# Reading the interface between a nanobody and a response regulator

The target is a response regulator from Desulfovibrionaceae, or possibly one domain of it. The binding site lies toward its C-terminal end, where a strand, the neighboring helices and their loops present a largely nonpolar surface with a few charged side chains.

Target sequence: MFLGIWLGACQVQHSVLILDDEERICETLEDYLVDMGHHVVSCGDGAAALEALRANNFTLAIVDLRLPGIDGNTFIKQASLLRPELRYIIHTGSLEYASGNVEQELVGGRIMAVLSKPVERMQDFSDILDLIGRAK

Starting nanobody sequence: QVQLQESGGGLVQPGGSLRLSCAASGSISPFSIMGWYRQAPGKQREPVAISTFRFGPLYAEPVKGRFTISRDNAQNKVYLQMNSLKPEDTAVYYCWLNDPAVLGVSWGQGTQVTVSS

Computed backbone of the complex, before any changes:
């Protein structure tokens, strides 16, 4: 029976960029995803996030759309040019922003999920990451 | 791998209504994003409405207040209720799906909607 206990802990490991100007959200989400075994970098603004993409490889980004300076829509456009294989989860409280440029980027298949703030279950993030990591 | 089949298109008079349906074959994750795009003659394909897991629906500006997207996850279907139809809504309407468990976006074959007197 001890082998069955260990099977519940296996998962695909991601390298995740979090872009959100709300420091507490970054801390909470980072703590959760690191505990689940992922590598995580958090950025409070889009310029810093673009620099992180130039310096590191990430498998996906969790992006808030309403940001000061470079907003999340603009970040996704620029990041997709730098890292064409990068995938995104939109994590936002702003429905108005989600209906803008995000609609056009969805057809490209790079935005894998859209989650409303606040997320009721943090496990939704890990479930989505697991699906993305196992996609064929 | 996932196949999409649209239905419900047709000819309708201005001010009329139609309901489009899209059925997906195969297993679809609850987090998948489904929606509708359309393409009018001589124009590029454009987004119409998008349904997500728990986020409210997203609509293109020309259809806000007239179209309603809904989703039946148990039957793997998405619907588009189109009210107050205008000649400008004449297009082929495509169902599409992006599932985090599947690489790439899936497209249906399209269903024609014609709004004419």
């Amino acid at each position: 029976m001890f082998l069955g206990i260990w099977l519940g802990a296996c998962q695909v490991q991601h390298s995740v960029l979090i872009l959100d100007d709300e420091e507490r959200i970054c801390e909470t989400l980072e703590d959760y995803l690191v505990d689940m075994g992922h590598h995580v970098v958090s950025c409070g603004d889009g310029a810093a996030a673009l620099e992180a993409l130039r310096a590191n490889n990430f498998t996906l980004a969790i992006v808030d759309l309403r940001l000061p300076g470079i907003d999340g829509n603009t970040f996704i456009k620029q990041a997709s040019l730098l890292r064409p294989e990068l995938r995104y989860i939109i994590h936002t409280g702003s429905l108005e922003y989600a209906s803008g440029n995000v609609e056009q980027e969805l057809v490209g298949g790079r935005i894998m999920a859209v989650l409303s703030k606040p997320v009721e279950r943090m496990q939704d993030f890990s479930d989505i990451l697991d699906l993305i990591g196992r996609a064929k | 791998q996932v196949q999409l089949q649209e239905s419900g298109g047709g000819l309708v008079q201005p001010g009329g209504s139609l309901r489009l349906s899209c059925a997906a074959s195969g297993s679809i994750s609850p987090f998948s994003i489904m929606g509708w795009y359309r393409q009018a003659p001589g124009k590029q394909r454009e987004p119409v409405a998008i349904s997500t897991f728990r986020f409210g629906p997203l609509y293109a500006e020309p259809v806000k207040g007239r179209f309603t997207i809904s989703r039946d996850n148990a039957q793997n279907k998405v619907y588009l209720q189109m009210n107050s139809l205008k000649p400008e809504d004449t297009a082929v309407y495509y169902c599409w799906l992006n599932d985090p468990a599947v690489l790439g976006v899936s497209w249906g074959q399209g269903t024609q909607v014609t709004v004419s007197s």

Every structure and binding effect here comes from computation, not measurement. Residues are numbered sequentially along each chain, without an antibody numbering scheme. All substitutions are in the nanobody, and each mutant is compared with the baseline, the best design up to that point.

## The CDR3 tip and the CDR2 turn

What happens when V102I and L103I place two isoleucines in CDR3?

The pair is predicted to be tolerated, with no real change, and the baseline stays. Binder residue 102 only grazes target A135 and K136 either way. I103 rests against both, as leucine does, and keeps the backbone hydrogen bond to K136, consistent with an exchange of similar aliphatic side chains.

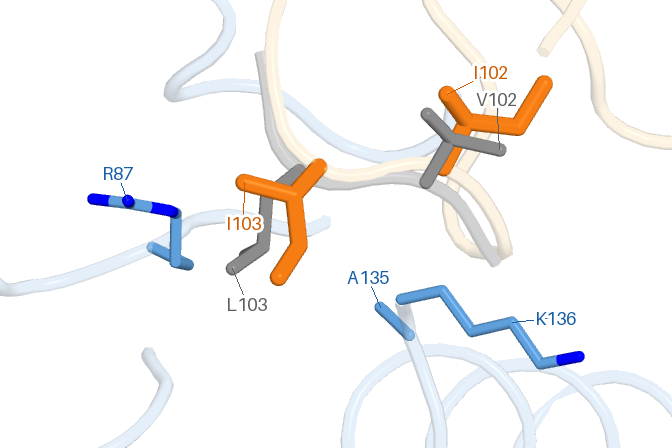
V102I and L103I beside target R87, A135 and K136, with old side chains gray, new ones orange and target residues blue. Each close-up shows one of several predicted models, with close polar atoms joined by dashes; the description keeps to bonds found in a majority of the models.

How does F55L, in CDR2, fare alone?

It is predicted to be tolerated, about level with the baseline, and is not kept. Leucine retains phenylalanine's contacts with target L95, V114 and S116, gives up T92 and S94, and adds L115. This patch apparently does not require an aromatic ring.

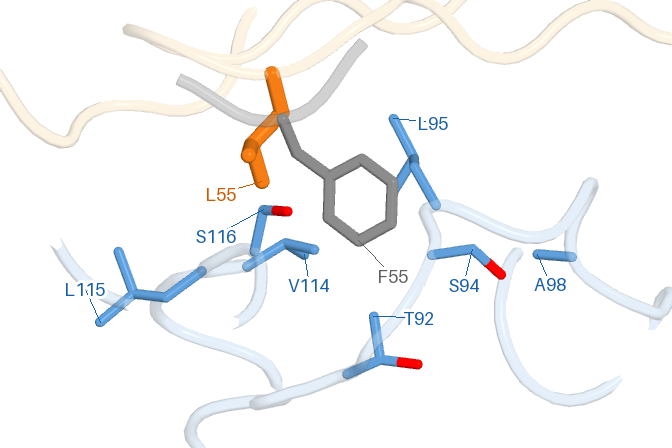
F55L among target T92, S94, L95, V114, L115 and S116.

What if F55L and L103I are combined?

Together they are predicted to be advantageous, and both enter the baseline. Binder L55 lies against target L95, V114 and S116, without phenylalanine's reach to T92 and S94, while I103 preserves the contacts with target A135 and K136. These contacts do not explain the gain, and neither substitution can be credited alone.

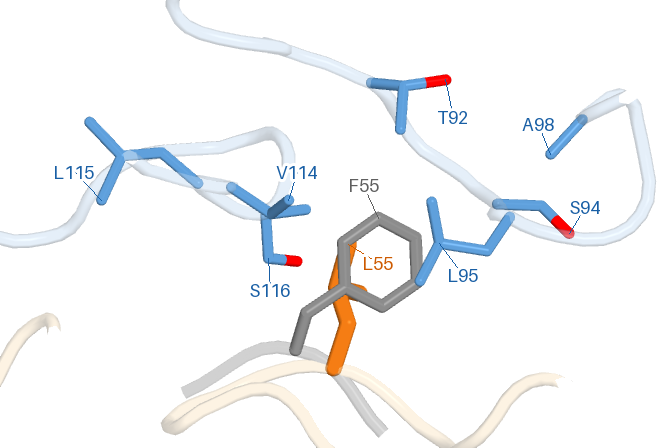
F55L in the double mutant, near target T92, S94, L95, V114 and S116.

## CDR1 and the central strand

What does P30K do in CDR1?

The lysine is predicted to be advantageous and is carried forward. Proline has no lasting contact with the target, whereas K30 forms a salt bridge to target D124, which binder R54 relinquishes. New packing also appears between binder F53, L55 and P100 and target L115, T92 and I128, respectively. A positive charge plausibly suits this acidic spot, though the extra packing may contribute.

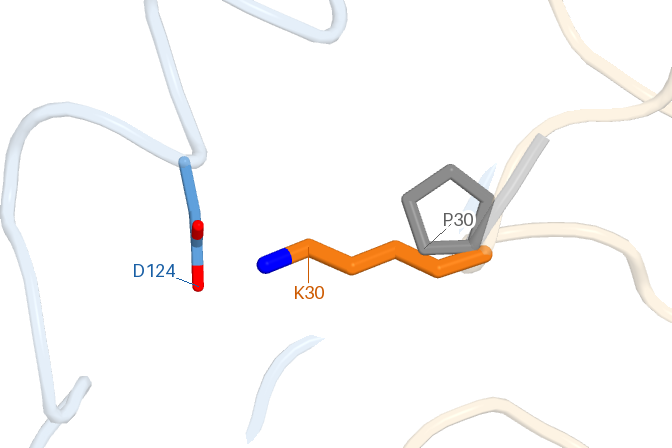
P30K next to target D124.

How does the design respond to S29Y in CDR1 with N98S in CDR3?

This mutant is predicted to be severely damaging and is dropped. In the baseline, S29 merely brushes target L131, while N98 sits against target G109 and hydrogen-bonds to the backbone of I111. The mutant cannot be placed reliably, so its contacts are unknown. Serine may be too short to replace asparagine, but the bulky tyrosine could also be responsible.

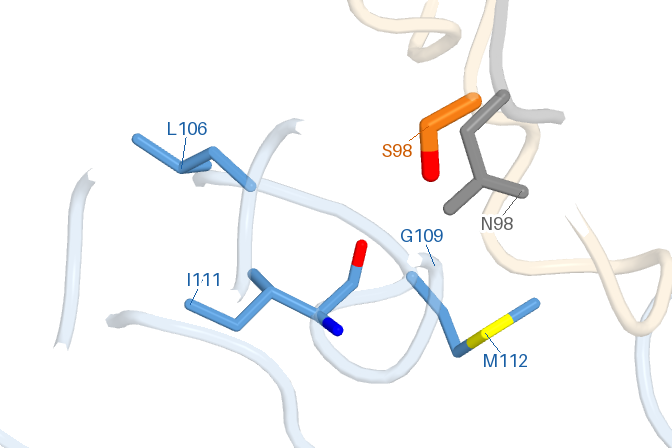
N98S, with the mutant laid onto the earlier pose, near target L106, G109, I111 and M112.

What follows from the adjacent CDR2 substitutions F53Y and R54G?

They are predicted to be advantageous, and this mutant becomes the baseline. Y53 keeps the ring contact with target L115 and adds a hydrogen bond to D124. Removing binder R54 costs its current salt bridge, to target E120, but G54 makes a main-chain hydrogen bond with target V114. Elsewhere, binder P100 loses target I128. Glycine's flexibility may let the loop meet the strand, although its effect cannot be separated from that of the tyrosine hydroxyl.

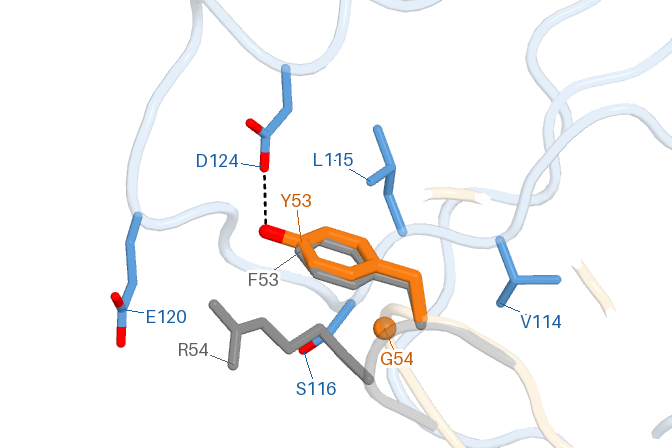
F53Y and R54G with target V114, L115, S116, E120 and D124.

Suppose F31N in CDR1 accompanies L55F in CDR2. What is the result?

The combination is predicted to be highly damaging, so the baseline stands. F31 normally spans target L115, D124, D127, I128 and L131, and L55 now covers target T92 through L95, V114 and S116. No dependable pose emerges for the mutant. Since phenylalanine and leucine perform alike at 55 in the starting design, losing the ring at 31 is the likelier cause, though it is not isolated.

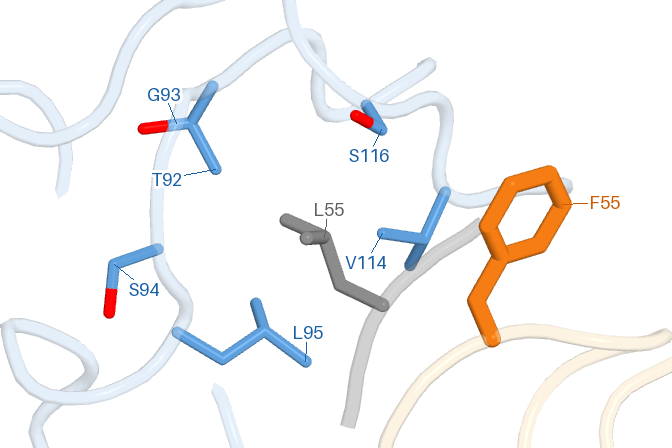
L55F, superimposed on the earlier pose, among target T92 through L95, V114 and S116.

What about S29V in CDR1 with N98G in CDR3?

These are predicted to be strongly damaging and are discarded. V29 gains packing against target L131, but G98 loses asparagine's hold on target G109 and I111. Binder G54 switches its hydrogen bond from target V114 to S116, and other packing rearranges. Both mutants that remove N98 fare badly, suggesting that its bond to the target backbone matters, although both also alter position 29.

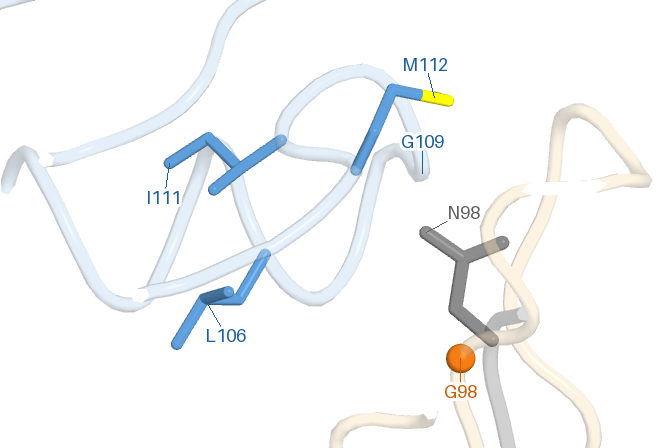
N98G near target L106, G109, I111 and M112.

## The surfaces facing CDR2 and CDR3

Where does L55G in CDR2, paired with V102R in CDR3, leave the design?

Well behind the baseline: the pair is predicted to be very damaging. Glycine only skims target L95 and S116, and R102 hardly reaches target A135. The pose shifts, separating binder K30 from target D124, F31 from target L115, and G54 from its backbone partner, target V114. Loss of leucine's broad packing is a plausible cause, with the arginine's share unknown.

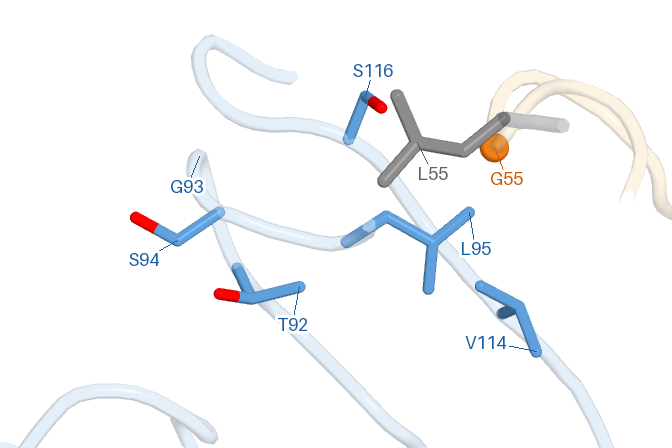
L55G with target T92 through L95, V114 and S116.

How do L58V in CDR2 and V105Y in CDR3 compare with the baseline?

They are predicted to be damaging, and neither is kept. The shorter V58 retains only a faint contact with target L95. Y105 settles against target G108 and G109, which valine scarcely meets, but binder I33 and I50 lose target L106, and framework Y37 loses target V107. Gains elsewhere, including binder P100 against target I128, apparently do not repay that nonpolar packing.

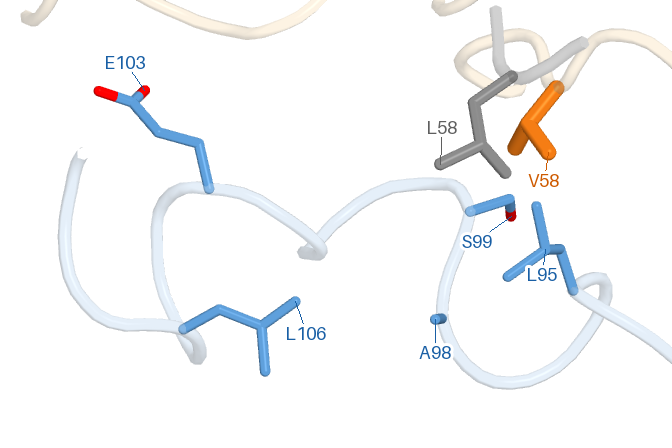
L58V near target L95, A98, S99, E103 and L106.

What is the effect of L55H by itself?

Histidine at this CDR2 position is predicted to be damaging, so leucine stays. H55 hydrogen-bonds to the backbone of target L95, but its packing narrows to L95 and S116, and the bond between binder G54 and target V114 disappears. Given that phenylalanine is accommodated here in the starting design, polarity seems a likelier problem than the presence of a ring.

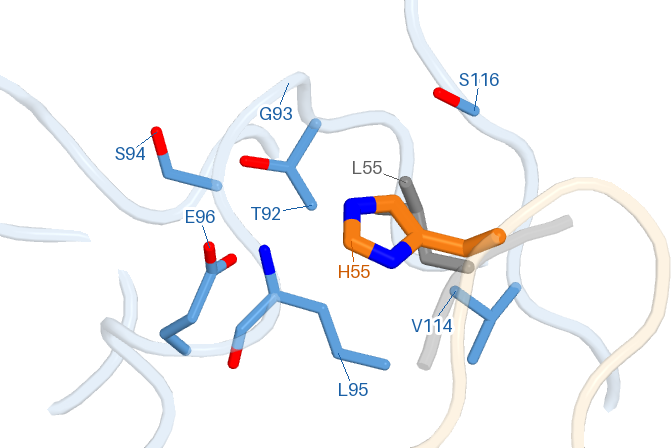
L55H among target T92 through E96, V114 and S116.

What happens if L55G is paired with K30R in CDR1?

The result is predicted to be damaging, leaving the baseline unchanged. R30 forms salt bridges to both target D124 and D127 and, like lysine, sits near the positive target R121. G55, however, keeps just a glancing contact with target S116. Binder F31 loses target L115, and G54 loses its bond to target V114. An extra charge pair seemingly cannot replace the leucine.

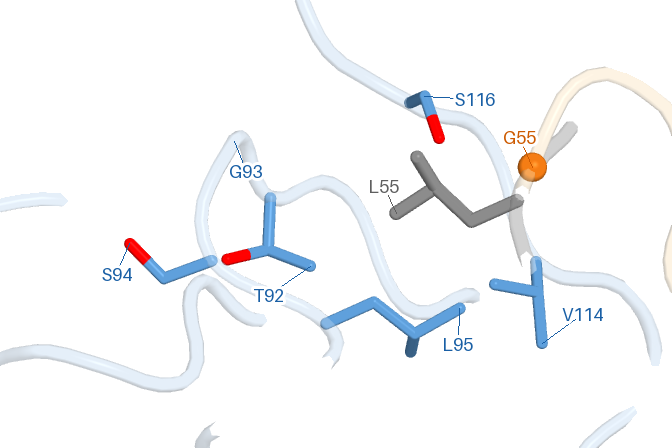
L55G in the mutant that also carries K30R, beside target T92 through L95, V114 and S116.

How does CDR2 respond to G54T and L55R?

This pair is predicted to be damaging and is set aside. T54 lies against target L115 and S116 but lacks glycine's backbone bond to V114. R55 makes only slight contact with target L95, while binder L58 picks up target A98. Threonine may restrict the turn, and a charged side chain may suit the patch poorly, but the two effects are not separated.

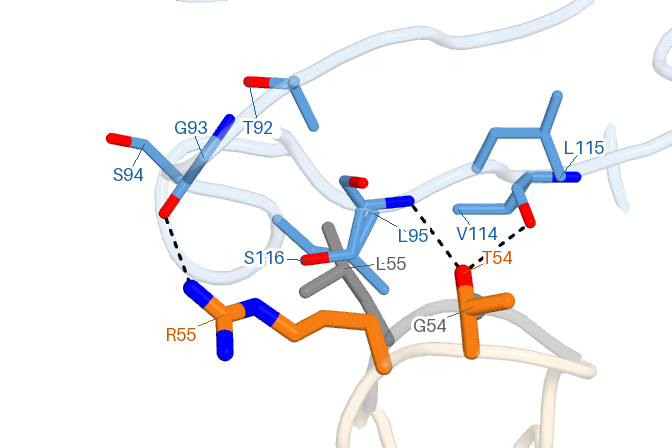
G54T and L55R with target T92 through L95 and V114 through S116.

## The flanking helices and the target's tail

What comes of the single CDR3 substitution V105N?

It is predicted to be severely damaging, and valine is retained. V105 lightly touches target V107, G108 and G109, whereas asparagine hydrogen-bonds to the backbone of V107. Farther away, binder Y53 loses its bond to target D124 and L58 gains target A98. The lost bond may matter, but the local contacts do not explain so large a decline.

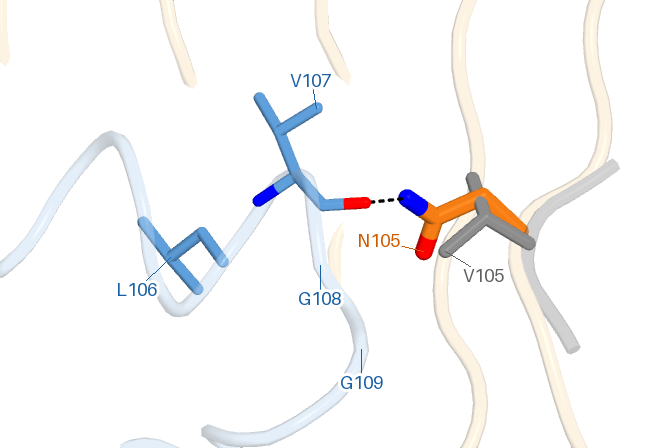
V105N next to target L106, V107, G108 and G109.

And if CDR3 carries both P100I and V105D?

The mutant is predicted to be damaging and is not adopted. I100 extends proline's packing on target M112 and L131 to I128 and I132. D105 bonds to the backbone of target G108, and framework Y37 and P47 engage target E103. Against this, binder K30 loses its salt bridge, I33 loses target L106 and L55 loses target T92. The gains may come at the expense of more useful contacts.

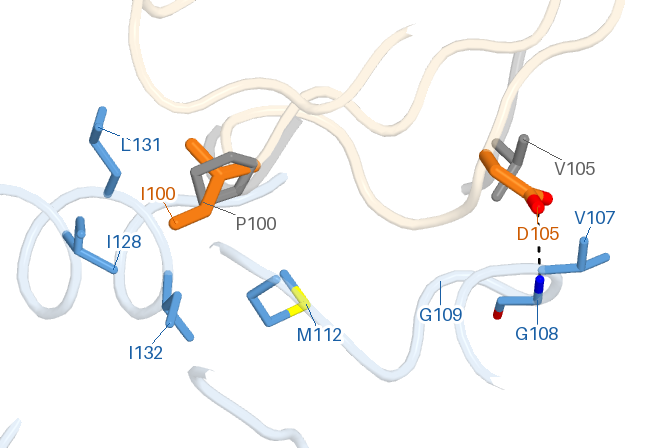
P100I and V105D with target V107 through G109, M112, I128, L131 and I132.

What do S29Q and F31N do together in CDR1?

They are predicted to be strongly damaging, and the baseline holds. The nanobody adopts a different pose, in which Q29 has no stable partner and N31 meets target Q104 instead of the patch around I128 and L131. Both mutants containing F31N decline sharply, which supports an anchoring role for phenylalanine without proving it.

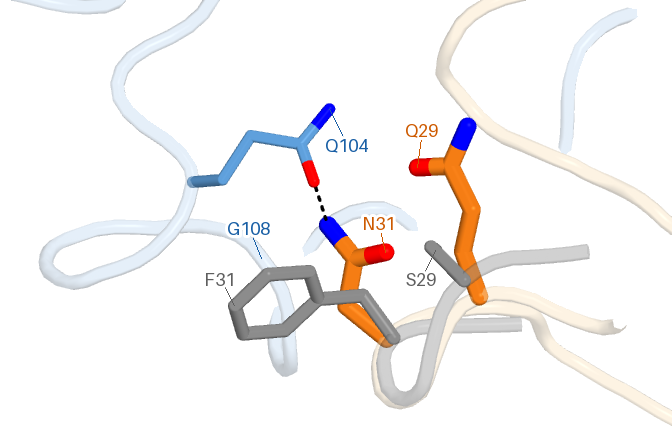
S29Q and F31N, with the old binder laid onto the new pose, near target Q104 and G108.

How does I103Q, at the CDR3 tip, turn out?

Glutamine is predicted to be highly damaging and is rejected. It still touches target K136, but loses the backbone bond to it and the packing against A135. In CDR2, G54 also loses its bond to target V114, and L55 loses target G93. Leucine and isoleucine both preserve the tail contacts, so a nonpolar side chain probably helps align the two backbones.

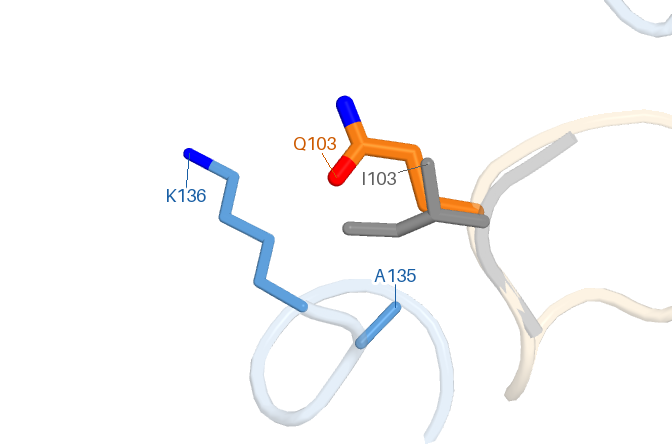
I103Q beside target A135 and K136.

## The interface as a whole

The best design carries P30K, F53Y, R54G, F55L and L103I. Together these are predicted to be strongly advantageous relative to the start, and the interface is modelled with confidence.

Final nanobody sequence: QVQLQESGGGLVQPGGSLRLSCAASGSISKFSIMGWYRQAPGKQREPVAISTYGLGPLYAEPVKGRFTISRDNAQNKVYLQMNSLKPEDTAVYYCWLNDPAVIGVSWGQGTQVTVSS

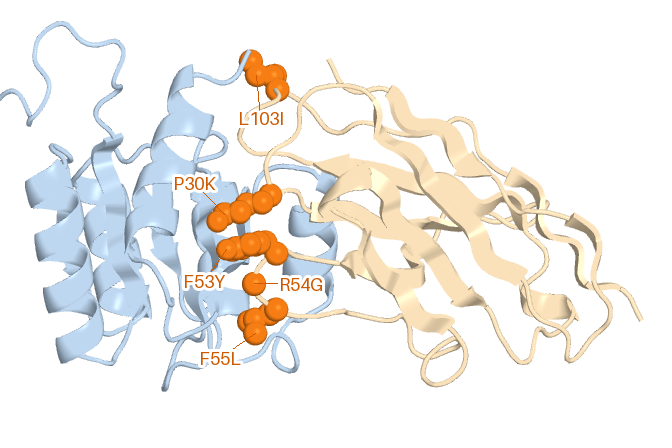
The final complex, with the target pale blue, the binder pale orange and side chains that differ from the start as orange spheres.

The predictions favor nonpolar anchors in all three binder loops: F31 on the target helix bearing I128 and L131, leucine at 55 between target L95 and V114, and isoleucine at 103 against the target's tail. Phenylalanine at 55 and leucine at 103 are also accommodated. Binder I33, Y37, I50, W96 and W107 cover target L106 and V107, while binder L58 supports the contact with target L95.

Polar groups are favored at particular places: lysine at 30 and tyrosine at 53 facing target D124, glycine at 54 pairing with the backbone of target V114, and asparagine at 98 bonding to that of target I111. Of these, only the lysine is tested alone.

The predictions argue against glycine or polar residues at binder position 55, glutamine at 103 and replacement of V105, and, less directly, against removing F31 or N98. On this target, a new hydrogen bond or salt bridge is not expected to help when it costs the packing of a nonpolar anchor.